Changing a minibinder against a HAD family phosphatase

The target is a HAD family phosphatase, with this sequence: MRDVGHGRAQHGHRGARRPAAEHGQPRGQKVASTSGYRLLALDLDGTILSANLQLDPRDVAAVKRICQAGIEVVACTGRPFPGAAPWVRRIGLDGPIVCYQGAQVRTLAGEMLLDHGIEHDLAMEVIRFARERDLHIQGYKDDRLLVERDRPEAHEYADHASMPINVVADLDVAMDATTPKLVIVALPAKLEALLPEVRRRWAGRLNAATSMPNYLEFTSIVSDKARALAFLCERMRIQQSQTVAAGDGRNDVTMIAWAGLGIAVEGSEPEVVAAADRTIPRPGHGGIQQLADLLIK

The starting minibinder, our first template, is: MARFSSKQGRDIWLLLSFMYAIAQGKDTEELFAEFKEKLGDRMSEDDIRRFIDLMQSGNYEEAERFFFSAMR

Predicted complex (target, then binder):
């Protein structure tokens, strides 16, 4: 059965739903044609959004061209939902968002499609670890950034995430269910000194990795951008081989490696470049435009 | 800044903000201009350049020590 009847993928922006063809494909083929890709997973910060939080209009127009060619574009970001959704709207996307480092998949309206949060008791282990060391730690509930103290670390993160801080008396009480992630913000040398203990305590129980030199992020072991994309692809009936993923950070490595075509931004760490099939220029330097030319040919 | 109760708190916030900008891979001259604007007379141009160089070569511990020693 193969009636997928989408009709106008090449003529304009359209919804994501396209029934996957169930017909067997010859094994071993790598589809590189412009008509072979159906989904682009696009990281925000450092990929389309510059370090100065700017969107080049030419990159935004290139995303529109990709959408008009019938390719679904999905934002895949470490950002909390409220820090991601405004950018997704400004780019002109209306599909689902992978946010909180892959711990959630949300509609643009905010409906939860996937929630892989950290269980409360495990989150409290990390929070106690941070308290004992006078470290800044933050969590999230109902898209609110929660902290126990108003400190410089909280403000630095909040500035870049475009979210207000919410000071609460006790994270144990305020976060009474799962949380999509926890973040320790500290100077890089202090974070580096913590890593052996963090690994000893939580390897195999939580993902714990730096997303920036001053951010140590904890997520559920089932949370990552690639798993979230696989979830979306199943819902959309899109094969892994029909996906493209573009990113610049270590947190993008799994989705870049997982996709049918992996794209790294120029200047990324060697590990990110090694996971990719191609590179593109930085935001504002023609990268998304080159990606569009590659995918649409 | 009025949001911080101490000079130390403000300087920690500045350092974290600068490290974020460097980690984002901004151009070195763009970083220098931004840091010079935000620091004013609190750090010399030569010291700003050295701080950026230390961070870009991954010498985070030395960069932290240098930042605080170079601030006026």

Every structure and binding outcome here is computed, and none has been measured.

The first design makes the binder changes L15->F and E30->I. L15 rests against target L187, and E30 hydrogen bonds to target N52. The variant is predicted to bind worse. F15 reaches target P188 as well as L187, but I30 cannot make the hydrogen bond, a loss that may outweigh the added contact. The template stays.

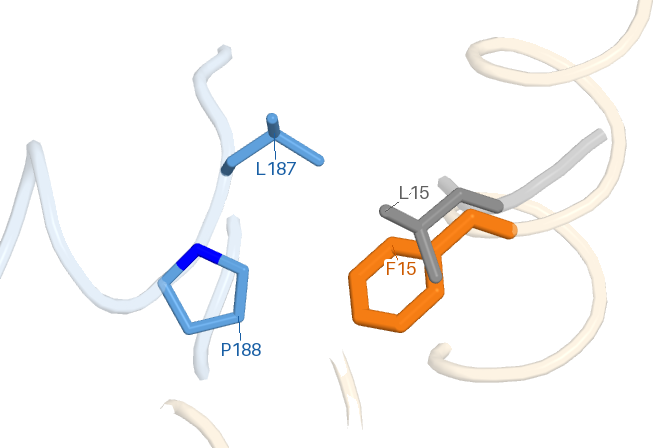
L15->F near target L187 and P188, with the old side chain gray, the new one orange and target residues blue. The close-ups each come from a single predicted structure, whose polar contacts are dashed; the text goes by what most predictions agree on, which may be fewer bonds.

Next comes F4->Y, at a binder loop residue lying against target P152 and H155. Compared with the template, predicted binding is weaker. Y4 keeps only P152, and the binder's neighboring R3 loses its salt bridge to target D159. The added hydroxyl probably shifts the loop, and F4 is retained.

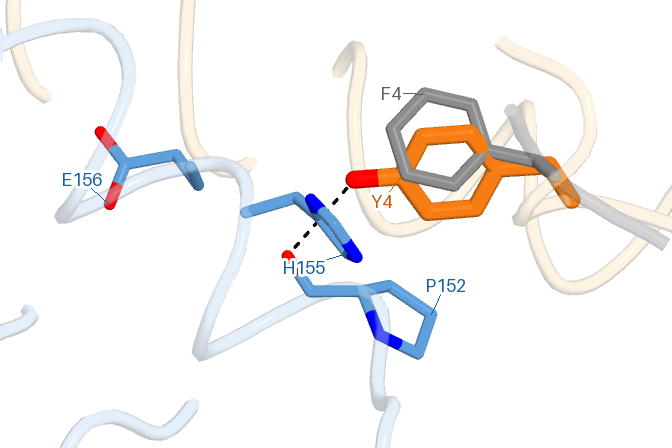
F4->Y near target P152, H155 and E156.

W13->F is paired with Y60->K. W13 contacts target H155 and E156 and hydrogen bonds to D159, while Y60 covers target P188 and P213. Introducing both leaves predicted affinity about the same. F13 touches the same residues without the hydrogen bond, and K60 trades the prolines for a salt bridge to target E192. Gains and losses may cancel, and neither change is kept.

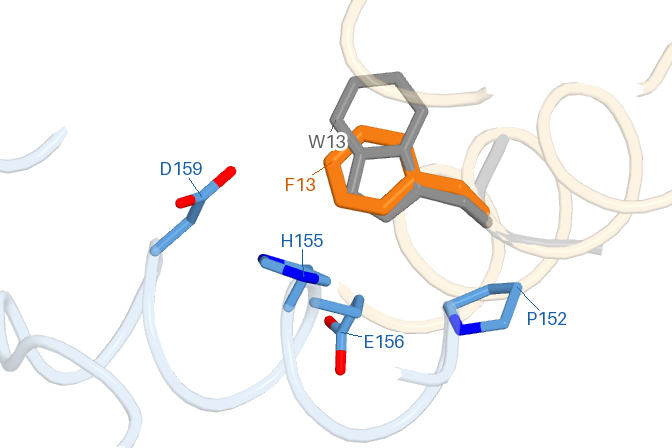
W13->F near target P152, H155, E156 and D159.

The next design tries W13->Y, again beside target H155, E156 and D159, with D27->E, in a loop position that has no lasting target contact. The modelled interface binds better. Y13 keeps the hydrogen bond and also nestles against D159, while E27 stays clear of the target. A smaller ring that still donates a hydrogen bond may fit well here, though neither change is tested alone. This design becomes the template.

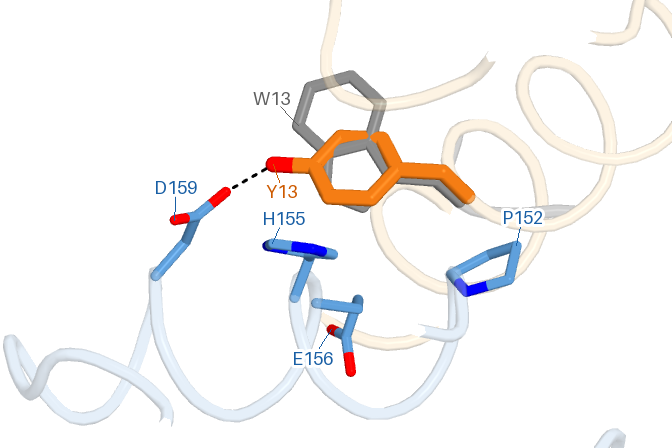
W13->Y near target P152, H155, E156 and D159.

Y20->E and Y60->F follow. Y20 lies against target H160, M212 and Y215, and Y60 against the target's prolines. The pair ranks far below the template in predicted binding. E20 hydrogen bonds to H160 but loses Y215 and brings a negative charge close to target E156, while F60 swaps P213 for E192. Charge repulsion and the missing ring at 20 are plausible causes, and the template stands.

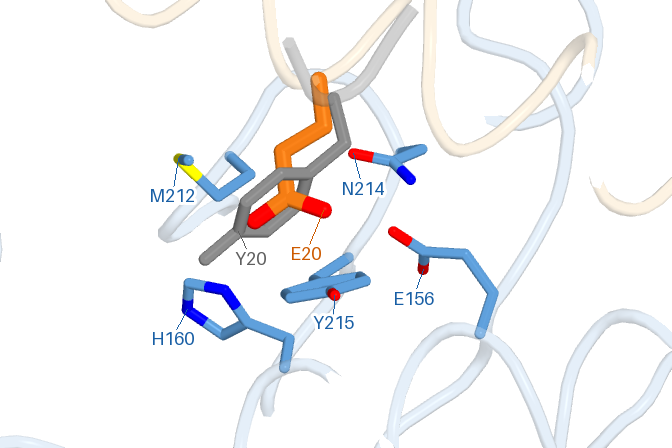
Y20->E near target E156, H160, M212 and Y215.

F4->H comes with L16->Y. F4 touches target P152 and H155, and L16, in the first helix, sits among target E153, E156, L187 and N214. Together they sharply lower predicted affinity. The binder can no longer be placed reliably, so there are no contacts to explain the result. Both changes add polar groups at close-fitting sites, which may be costly, and both are dropped.

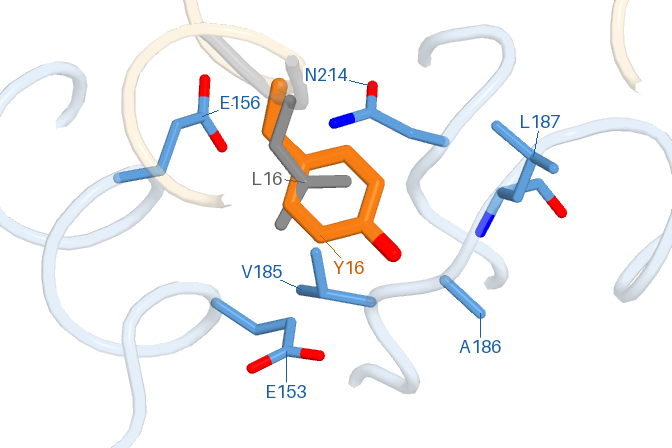
L16->Y near target E153, E156, V185, L187 and N214.

Now the changes are R3->W and G9->S. R3 hydrogen bonds to target H155 and forms a salt bridge with D159, while G9 only grazes target P152. This variant is predicted to bind much as the template does. W3 keeps a hydrogen bond to H155 and spreads over target D150, R151 and P152, and S9 meets P152. The added surface may offset the lost salt bridge. The template is unchanged.

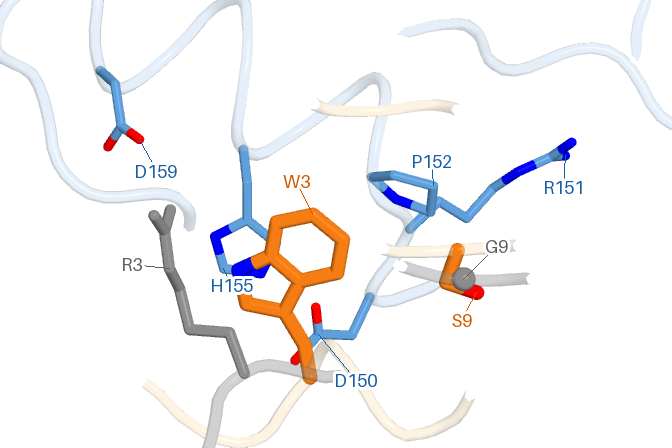
R3->W and G9->S near target D150, R151, P152, H155 and D159.

R3->T is combined with E30->H, altering the binder's links to target H155 and D159 and to target N52. Relative to the template, the computed outcome is worse. T3 falls out of contact and H30 just brushes N52. Polar bonds are lost at both sites with nothing evident in return, and the design is set aside.

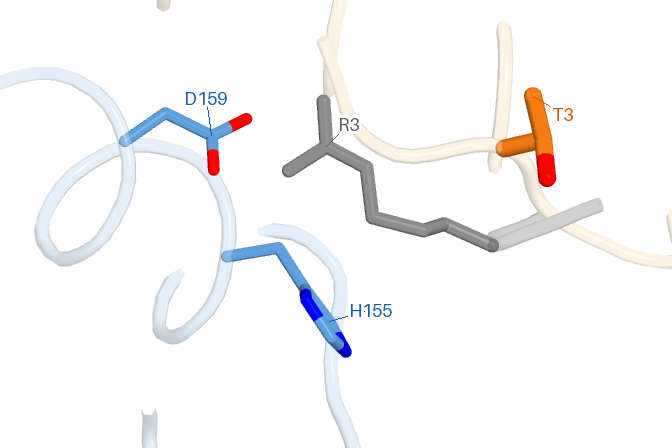
R3->T near target H155 and D159.

The next pair is E30->D, at the hydrogen bond to target N52, and Y60->E, over target P188 and P213. Introducing them decreases predicted affinity. D30 keeps the charge but seems too short to reach N52. E60 loses P213 and sits near the like charge of target E192, which attracted K60 earlier. Either could hurt, and neither is kept.

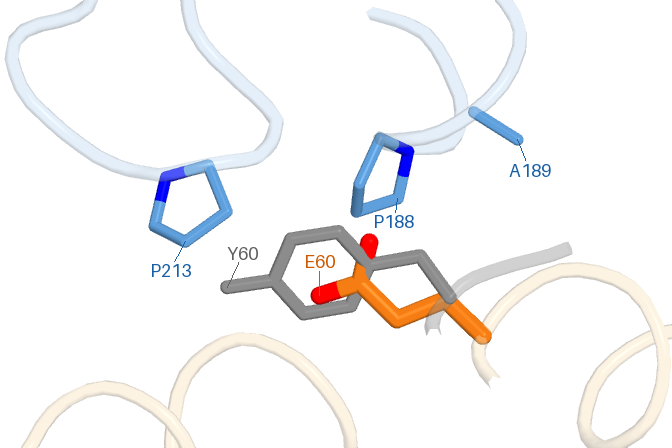
Y60->E near target P188, A189 and P213.

M19->E and Y20->H change adjacent binder residues. M19 touches target L187 and P188, and Y20 touches target H160, M212 and Y215. The modelled interface binds far worse. H20 hydrogen bonds to target E156, H160 and Y215, but E19 loses L187, and the binder's R3 salt bridge disappears. New hydrogen bonds may not repay the cost of moving a charge out of water and against a nonpolar patch. The template stays.

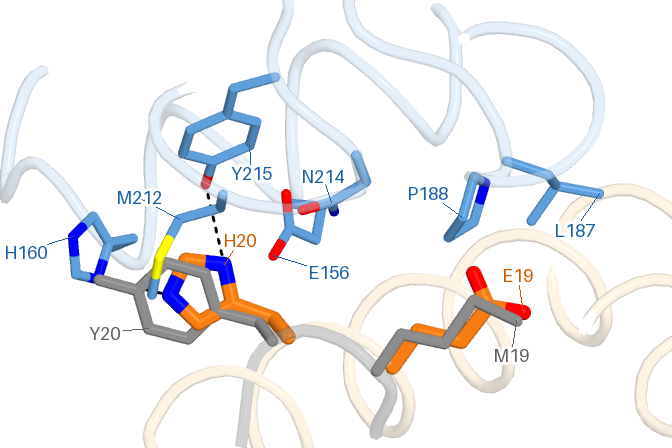
Y20->H and M19->E near target E156, H160, L187, P188, M212 and Y215.

Then come M1->G and E61->V. M1 makes no lasting target contact, while E61, in the fourth helix, touches target A189. Against the template, predicted binding improves. G1 remains off the interface, V61 meets target P188 as well as A189, and binder F68 now reaches target L187. Valine plausibly suits this nonpolar surface better than glutamate, though the changes are not separated. Both enter the template.

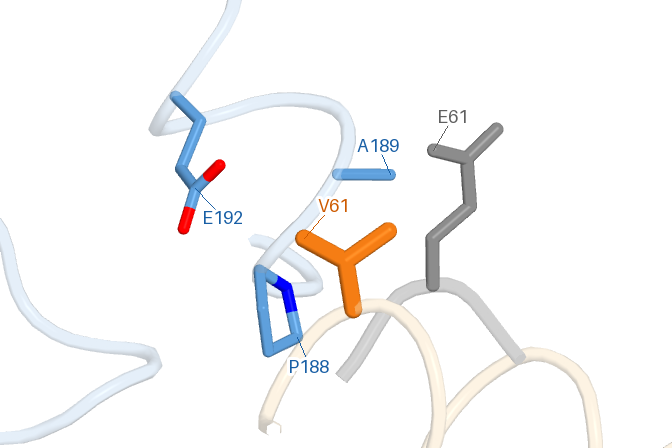
E61->V near target P188, A189 and E192.

R3->M is tried with Y20->A. R3 holds target H155 and D159, and Y20 covers target H160, M212 and Y215. These changes greatly reduce predicted affinity. M3 loses hold of the target, and A20 only skims it. New contacts from binder L16 and Q24 apparently cannot replace the salt bridge and the ring, so the design is discarded.

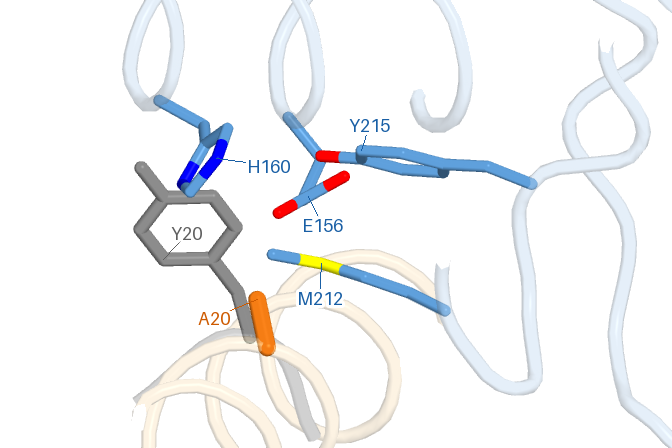
Y20->A near target E156, H160, M212 and Y215.

The following design makes R3->K and L16->K. R3 pairs with target D159, and L16 is surrounded by target E153, E156, V185, L187 and N214. The variant is expected to bind far worse, and no dependable binding arrangement emerges. K3 preserves its charge, so suspicion falls more on K16, whose charge may be poorly tolerated beside V185 and L187 despite the nearby glutamates. The template stands.

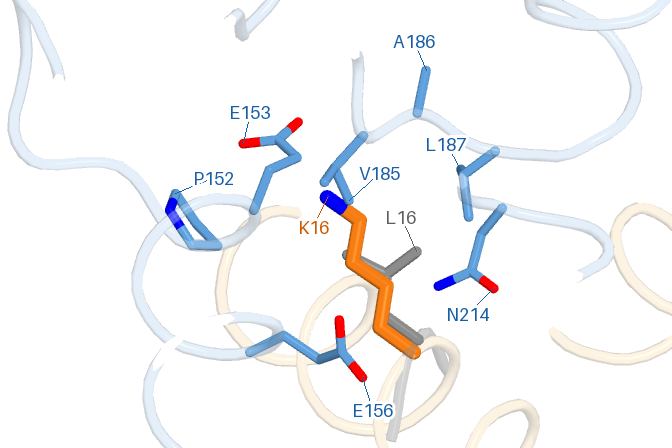
L16->K, laid onto the earlier design's pose, near target E153, E156, V185, L187 and N214.

G9->L enlarges the binder residue that lightly brushes target P152. It falls below the template in predicted binding. L9 does make fuller contact with P152, so the contacts do not explain the loss. Leucine may crowd a spot where the smaller serine seemed tolerated. G9 is retained.

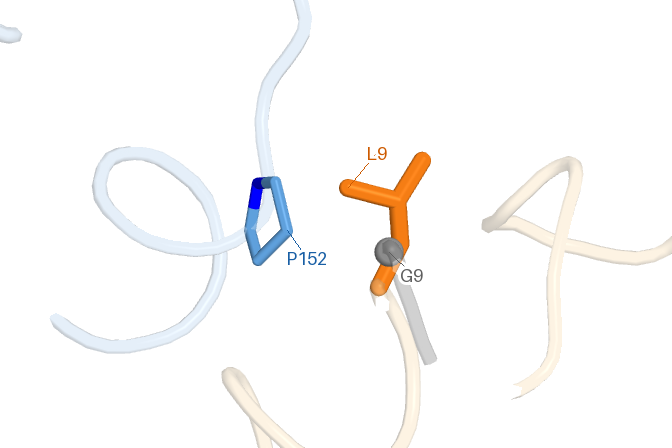
G9->L near target P152.

L16->F returns to the site lined by target E153, E156, V185, L187 and N214. Introducing it increases predicted affinity. F16 keeps these partners and adds target A186, and binder M19 reaches N214, although binder I12 and L15 lose their contacts. The larger ring probably fills the site more completely, without the polar tip of tyrosine or lysine. This single change joins the template.

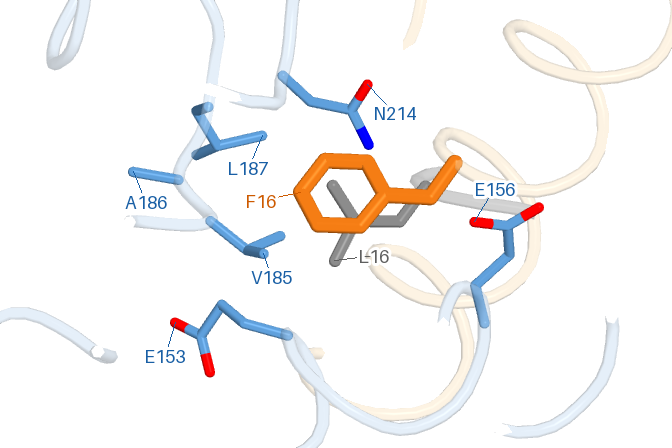
L16->F near target E153, E156, V185, A186, L187 and N214.

M19->W is paired with E30->V. M19 lies against target P188 and N214, and E30 hydrogen bonds to target N52. The variant is predicted to bind far worse, with no trustworthy placement on the target. Tryptophan may be too bulky and valine cannot make the hydrogen bond, but their effects cannot be told apart. Neither is kept.

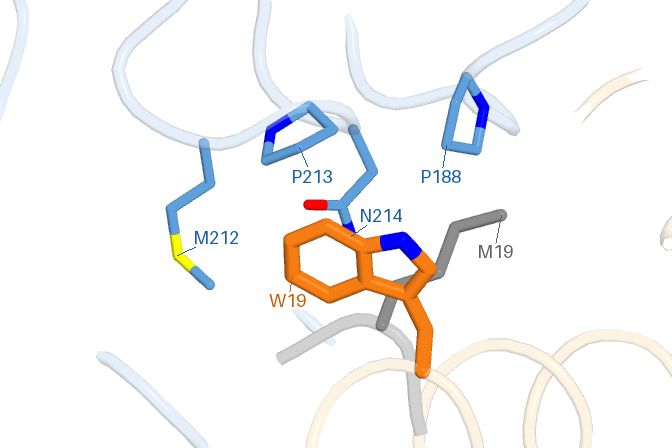
M19->W near target P188, M212, P213 and N214.

The best design carries M1->G, W13->Y, L16->F, D27->E and E61->V. It has a confidently modelled interface and is predicted to bind far better than the start. Its sequence is: GARFSSKQGRDIYLLFSFMYAIAQGKETEELFAEFKEKLGDRMSEDDIRRFIDLMQSGNYVEAERFFFSAMR

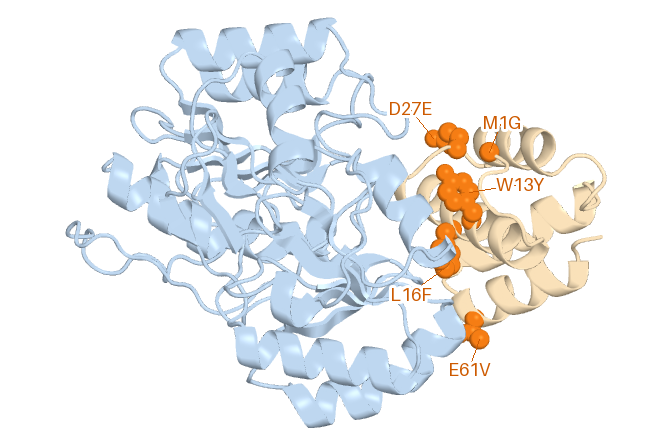
The final complex, with the target pale blue, the binder pale orange and side chains that differ from the start as orange spheres.

For this target, the predictions favor nonpolar binder side chains along target residues 185 to 189: phenylalanine at 16, the best-isolated gain, with methionine at 19, valine at 61 and F68 alongside. They also favor aromatic rings elsewhere, with F4 against target P152 and H155, Y20 against H160 and M212, and Y60 over P188 and P213.

The favored polar links are from binder R3 and Y13 to target D159, and from E30 to target N52, although tryptophan at 3 appears tolerated. The predictions argue against a hydroxyl at 4 and leucine at 9. Less certainly, since these changes came in pairs, they discourage polar or charged groups at 16, charge or great bulk at 19, replacing Y20 or E30, and acidic side chains facing target E156 or E192.